# Mutating a minibinder against a fungal protein

Two helices and their neighbouring loops form the surface this binder covers, a mix of hydrophobic, polar and acidic side chains. The target is a heterokaryon incompatibility domain-containing protein from Aspergillus.

Target sequence: MNSRLTVLIYRAETDEPCHWAIWIKDANAKSIVLQVGLNKDGYCVEEPIFRDPLLSKRIKHAVYCGTIPSGEQDLALSIIQNYPVNNESATWNCQAWIMEVLEGMEQTGLLHIAPGSRTTLGSMRQKV

Starting binder: VSASRNSAKGRLKAFVERLSRRGSRRFHSFASPENARRFIRLIDRLSEERAERIHRFMQRLPQ

Predicted structure:
């Protein structure tokens, strides 16, 4: 059974862009959350969180983005965690990271993208 | 001389090894030899077609 990839969009408390994260639910219903965070040195890819993200009350939207082929989850996780950040751009943020990661995963065959999902995410993008 | 040097998997491994040795501003995680080796081991499980697509994609990214 294929793993499912969903983008989580969290409520912002101000006019700042919403935080986005990648949620992978594997064939055994186990959850992995992948995201970039901002620290004193800029954006970095955070350690995976192994918890059902739907327990959070801060989720604003969940956008289903497709499936990762069976047997490919370890590689997909590695690509996501090793995908570069861009701390040289003033407008690049966690939402940009997710859009770039999804494109790379689709182009490499690691994500069978759900029709319309990139358009939906694109309509929700918040640049600074 | 192994077939891996003339294969898509071999070329992708060489790319990652180069980034690990040389260093990379954008691919920071490959500065860790352990992480690079983990990634290289995963490459062995790919089809040649998938390895080629990943290699072409990663070559387009800033290094």
């Amino acid at each position: 059974m294929n793993s499912r990839l969903t983008v989580l969009i969290y409520r912002a408390e101000t006019d700042e862009p919403c935080h986005w994260a990648i949620w992978i639910k594997d064939a055994n219903a186990k959850s992995i959350v992948l995201q970039v965070g901002l620290n004193k040195d800029g954006y970095c890819v955070e350690e995976p969180i192994f918890r059902d993200p739907l327990l959070s009350k801060r989720i604003k939207h969940a956008v289903y983005c497709g499936t990762i082929p069976s047997g490919e989850q370890d590689l997909a996780l590695s690509i996501i965690q090793n995908y570069p950040v861009n701390n040289e751009s003033a407008t690049w943020n966690c939402q940009a990271w997710i859009m770039e990661v999804l494109e790379g995963m689709e182009q490499t065959g690691l994500l069978h993208i759900a029709p319309g999902s990139r358009t939906t995410l694109g309509s929700m993008r918040q640049k600074v | 001389v192994s077939a891996s040097r003339n294969s898509a998997k071999g070329r992708l491994k060489a790319f990652v090894e180069r980034l690990s040795r040389r260093g990379s501003r954008r691919f920071h995680s490959f500065a860790s030899p352990e992480n690079a080796r983990r990634f290289i081991r995963l490459i062995d499980r790919l089809s040649e077609e998938r390895a080629e697509r990943i290699h072409r994609f990663m070559q387009r990214l800033p290094q």

Every structure and binding outcome here is a computational prediction, and none comes from an experiment. Mutations are always in the binder, and each variant is built on and compared with the best design so far.

## R26K and F27L

Q: Loop residues Arg26 and Phe27 rest on target Pro84, and Arg26 forms a salt bridge with target Glu88. What verdict would you give R26K with F27L?

A: Favourable: predicted binding rises sharply, and both mutations carry forward. The binder shifts, Lys26 grazes target Asn82, and Leu27 lies against it with a backbone hydrogen bond. Binder Phe30 gains target Leu75 and Ser78, so the loop may sit better overall.

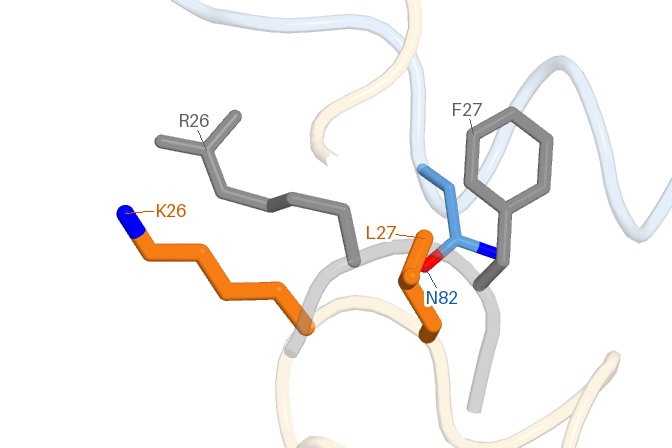
R26K and F27L near Asn82, with old side chains gray, new ones orange and target residues blue. Throughout, dashed lines are the polar contacts of just the one model drawn; the description keeps to bonds found in a majority of the models.

## S7T and L46A

Q: Ser7 has no steady contact, and Leu46 only brushes target Glu72. Where does a variant with the loop mutations S7T and L46A stand?

A: Far behind in predicted binding. Neither new residue holds a contact, and binder Phe30, Phe39 and Leu42 lose some packing. The damage may be indirect.

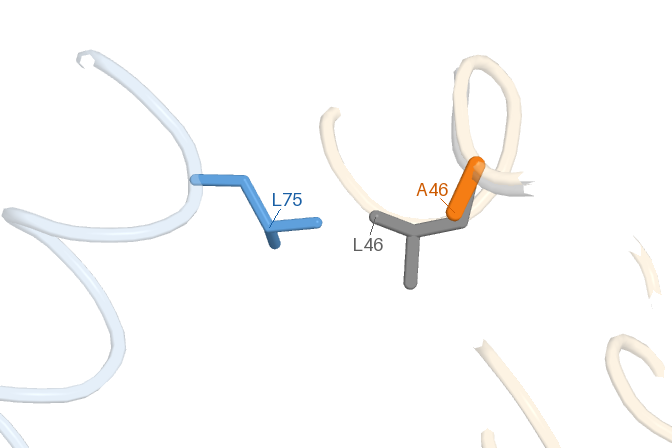
L46A beside target Leu75.

## F39W and R53Y

Q: Phe39, in the second helix, covers target Asp74, Leu75 and Ser78. Arg53, in the third, touches target Thr108 and hydrogen-bonds to the Gln107 backbone. Do F39W and R53Y improve, impair or maintain binding?

A: They are predicted to impair it severely, leaving no reliable binding arrangement. The larger tryptophan may not fit, though either mutation could be responsible.

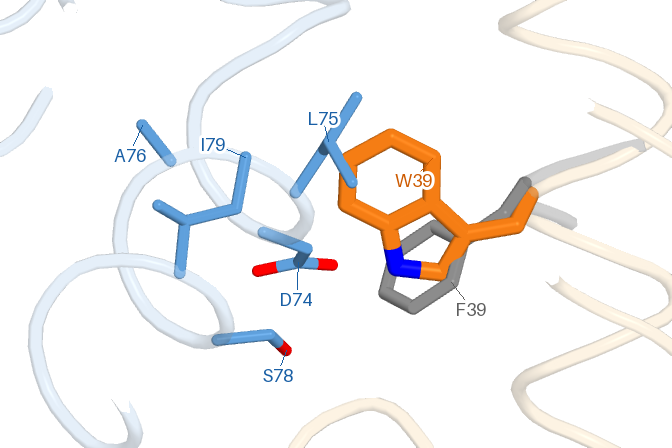
F39W overlaid on the earlier pose, near target Asp74, Leu75 and Ser78.

## R50Q and I54L

Q: In the third helix, Arg50 forms a salt bridge with target Glu72 and hydrogen-bonds to the Thr108 and Gly109 backbone, while Ile54 touches Thr108. Do R50Q and I54L make the binder less sticky?

A: Yes, much less, by prediction. In a shifted pose, Gln50 still bonds to target Thr108, and Leu54 meets Gly104 and Thr108. Losing the charge pair is a plausible cause.

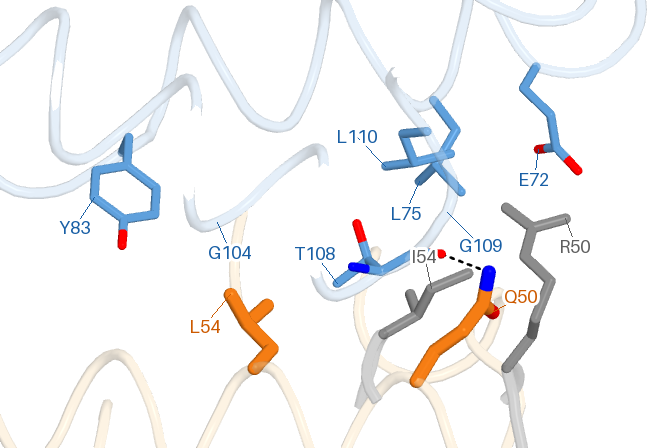
R50Q and I54L with target Glu72, Gly104, Thr108 and Gly109.

## F39G and F57Y

Q: Phe39 lies over target Asp74, Leu75 and Ser78. Phe57, in the third helix, nestles among target Ile79, Tyr83, Gly104, Met105 and Thr108. What's the verdict on F39G with F57Y?

A: Unfavourable, with far weaker predicted binding and an uncertain placement. Glycine removes a ring and can loosen a helix, while tyrosine brings a hydroxyl to a largely nonpolar site. Both may hurt.

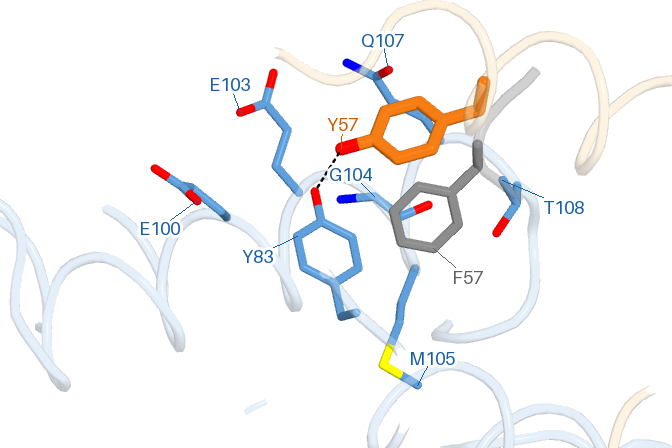
F57Y among target Tyr83, Gly104, Met105 and Thr108.

## S2N and F57L

Q: Ser2, near the chain's start, has no steady contact, while Phe57 spans both target helices. How would you judge S2N with F57L?

A: Unfavourable: computed binding drops steeply, and no dependable pose emerges. Leucine probably cannot fill the space of the flat ring.

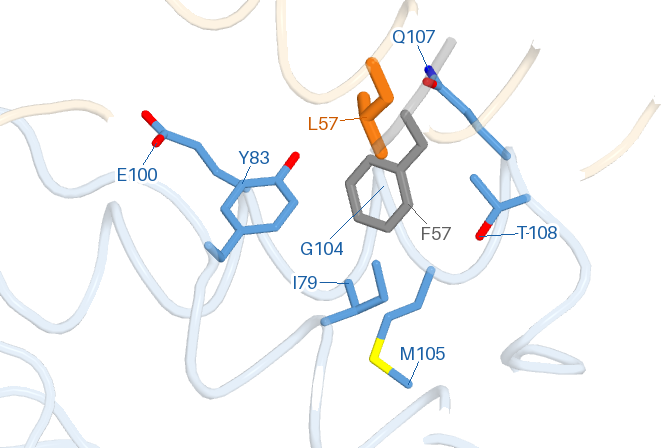
F57L near target Ile79, Tyr83 and Met105.

## R53K and F57Y

Q: Arg53 bonds to the backbone of target Gln107, and both it and Phe57 touch target Thr108. Where does R53K with F57Y stand?

A: Far behind the best design so far in predicted binding. The pose is too uncertain to reveal whether lysine's shorter reach or the added hydroxyl is responsible.

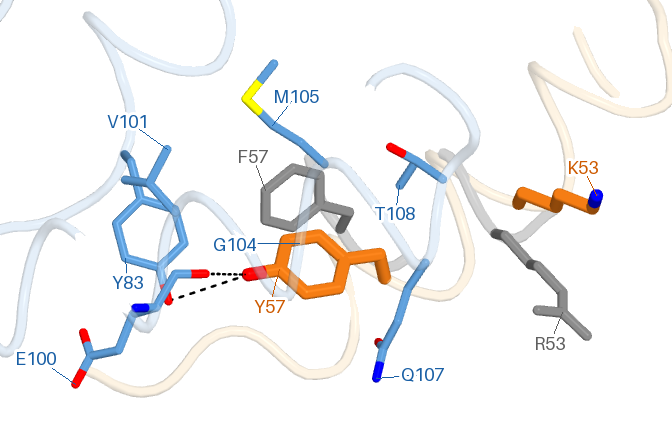
R53K and F57Y near target Tyr83, Gln107 and Thr108.

## F30Q and F57S

Q: Loop residue Phe30 leans on target Leu75 and Ser78, and Phe57 sits between the target helices. What would you estimate for F30Q with F57S?

A: Binding is expected to be badly impaired, and the binder finds no clear position. Trading two rings for polar groups presumably removes much of the hydrophobic contact.

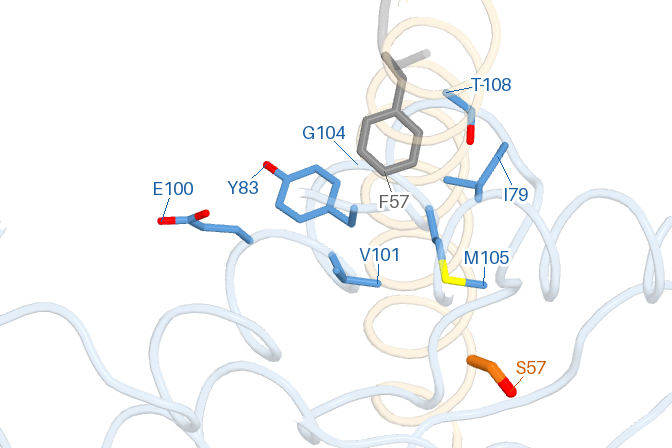
F57S overlaid on the earlier pose, near target Ile79, Tyr83 and Met105.

## R50E and R53M

Q: Arg50 pairs with target Glu72, and both it and Arg53 bond to the target's backbone. Is the binder less sticky with R50E and R53M?

A: Yes, far less in the prediction, with no trustworthy pose. Glu50 would likely repel target Glu72, and neither new side chain can donate those hydrogen bonds.

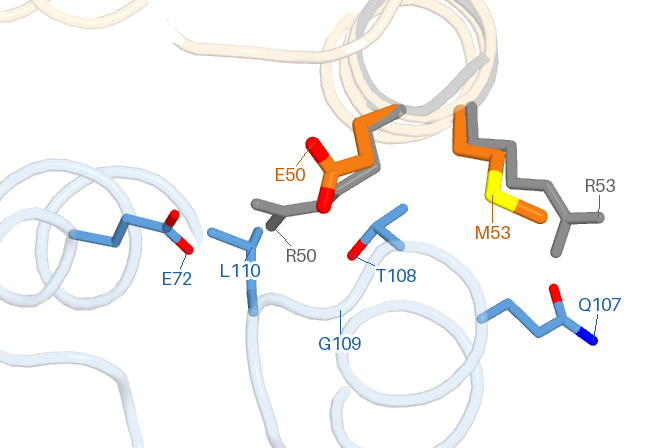
R50E and R53M overlaid on the earlier pose, near target Glu72, Gln107 and Thr108.

## K26D and F57Y

Q: Lys26 skims target Asn82, while Phe57 reaches from target Ile79 across to Thr108. What's the verdict on K26D with F57Y?

A: Unfavourable, with weaker predicted binding. The binder shifts, Asp26 has no steady partner, and Tyr57 keeps only target Tyr83 and Gly104. The hydroxyl may stop the ring from seating fully.

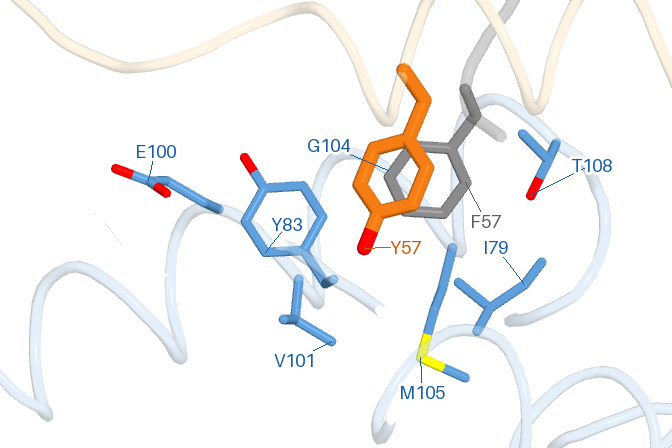
F57Y with target Ile79, Tyr83 and Gly104.

## F39H and L42K

Q: Phe39 and its helix neighbour Leu42 share target Leu75, and also touch target Asp74 and Glu72 respectively. What verdict would you give F39H with L42K?

A: Unfavourable: modelled binding falls a long way, with no settled pose. Despite the nearby acids, target Leu75 seems to need nonpolar cover.

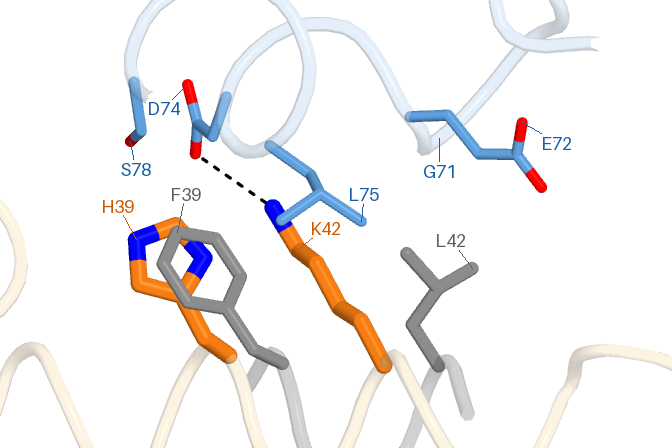
F39H and L42K around target Glu72, Asp74 and Leu75.

## L46N and R53S

Q: Leu46 brushes target Glu72, and Arg53 engages target Gln107 and Thr108. Where does L46N with R53S stand?

A: About level in predicted binding, so neither is kept. Asn46 grazes target Leu75, and Ser53 only skims arginine's former partners. The shifted binder gains packing on target Asp74, Ile79 and Pro84, which may offset its losses.

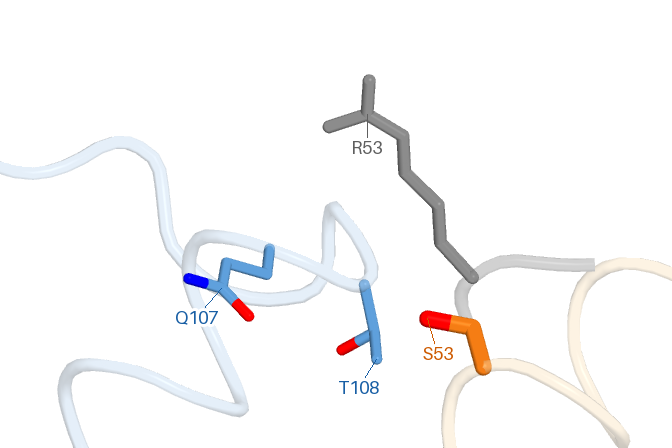
R53S beside target Gln107 and Thr108.

## S29Q and R60F

Q: Loop residue Ser29 touches target Ser78. Arg60, in the third helix, lies against target Tyr83 and hydrogen-bonds to it. Do S29Q and R60F improve, impair or maintain binding?

A: They are predicted to impair it greatly, leaving the placement unresolved. Phenylalanine cannot make that hydrogen bond, and glutamine may crowd the loop.

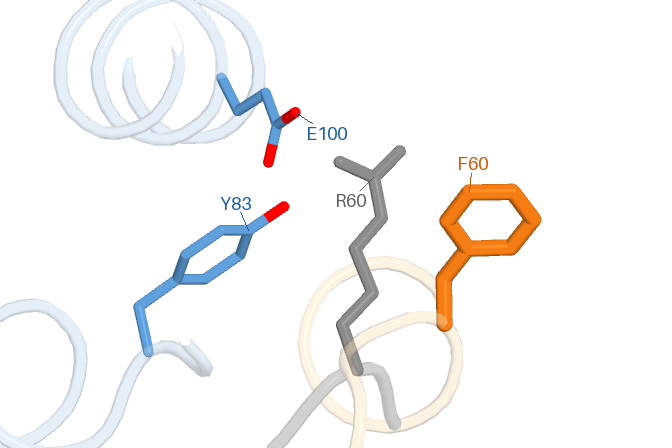
R60F overlaid on the earlier pose, near target Tyr83 and Glu100.

## M58V and L61V

Q: Met58, in the third helix, touches target Ile79. Leu61, just beyond, meets target Ile79, Asn82 and Tyr83. Do M58V and L61V reduce stickiness?

A: Yes, by a large predicted margin. The pose shifts, Val58 makes only glancing contacts, and Val61 holds none. Valine is probably too short to reach.

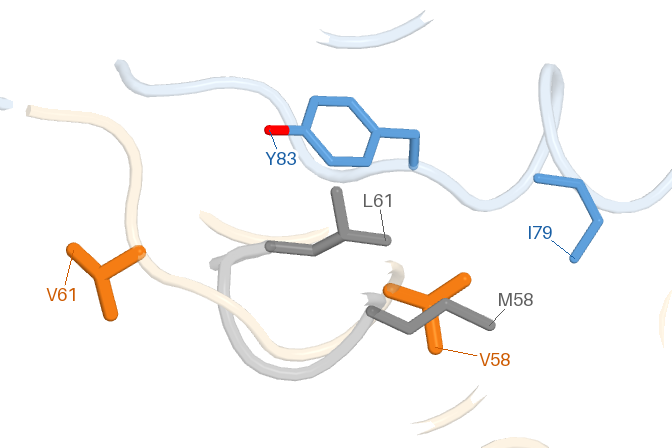
M58V and L61V near target Ile79 and Tyr83.

## A3Y and R41D

Q: Neither Ala3, near the chain's start, nor Arg41, in the second helix, contacts the target steadily. What's the verdict on A3Y with R41D?

A: Favourable: predicted binding improves greatly, and both carry forward. Neither new residue holds a contact, so there is no direct explanation. Binder Phe30 gains target Ile79 and a backbone hydrogen bond to Ser78, which suggests an indirect effect.

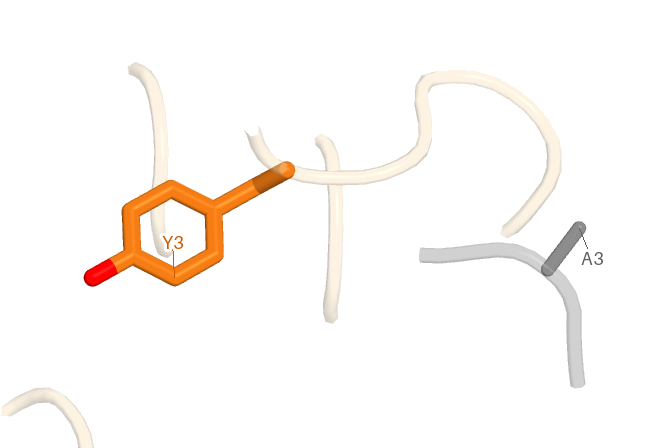
A3Y, with no target residue close enough to draw.

## R53V and L61F

Q: Arg53 engages target Gln107 and Thr108, while Leu61 rests on target Ile79, Asn82 and Tyr83. How would you judge R53V with L61F?

A: Unfavourable: predicted binding goes down sharply. Val53 keeps only target Thr108, Phe61 lies on target Tyr83 and Pro84, and binder Phe30 loses target Leu75 and Ser78. Since an earlier variant tolerates losing Arg53, the bulkier ring or valine's poor fit in helices may be the cause.

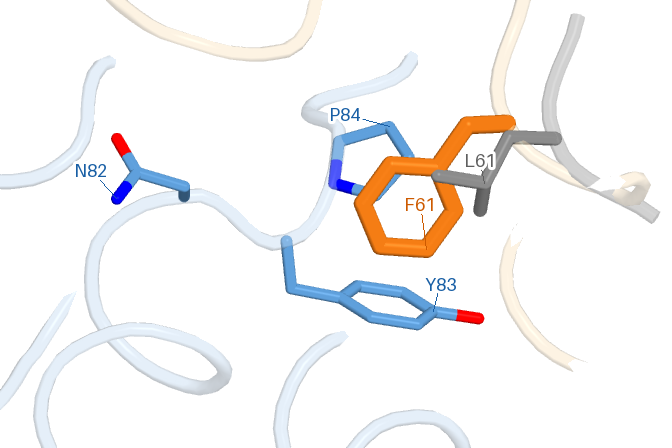
L61F near target Asn82, Tyr83 and Pro84.

## F30H and I54L

Q: Phe30 covers target Leu75, Ser78, Ile79 and Asn82, and Ile54 touches target Thr108. Where does F30H with I54L stand?

A: Behind in predicted binding, and in a different pose. His30 moves to target Cys44, while Leu54 meets target Ile79 and Thr108. The more polar histidine may suit the original patch poorly.

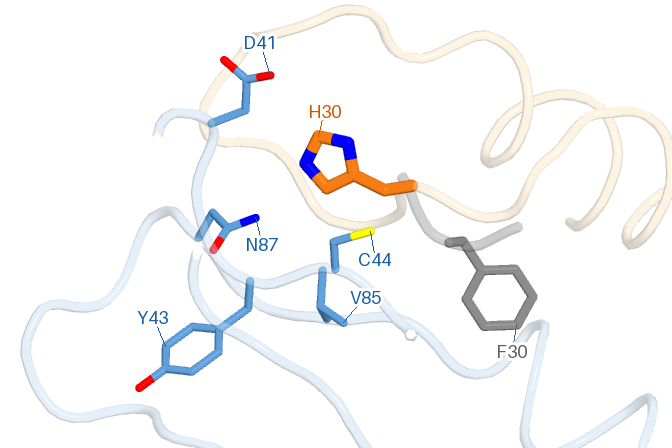
F30H near target Tyr43, Cys44 and Val85.

## What this target wants

The best design overall carries A3Y, R26K, F27L and R41D, and is predicted to bind far better than the start, with a confidently modelled interface.

Final binder: VSYSRNSAKGRLKAFVERLSRRGSRKLHSFASPENARRFIDLIDRLSEERAERIHRFMQRLPQ

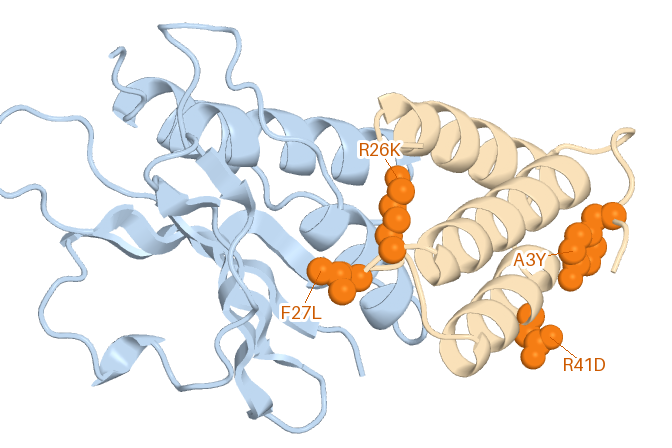
The final complex, with the target pale blue, the binder pale orange and mutated side chains as orange spheres.

Because the mutations come in pairs, lessons about single positions are inferences. The predictions favour a hydrophobic centre: binder Phe30, Phe39 and Leu42 around target Leu75, binder Phe57 between the two target helices, and binder Met58 and Leu61 on target Ile79. At the edges, they favour long hydrogen-bond donors, with binder Arg50 reaching target Glu72 and the nearby backbone, and binder Arg60 reaching target Tyr83. Binder Arg38 also pairs with target Asp74, though no variant tests it, while binder Arg53 appears replaceable in at least one setting.

The predictions argue against shrinking, enlarging or adding polarity to the central side chains, and against removing the positive charge at binder position 50. The computed gains come from changes outside that centre, and both coincide with binder Phe30 settling more fully onto the target.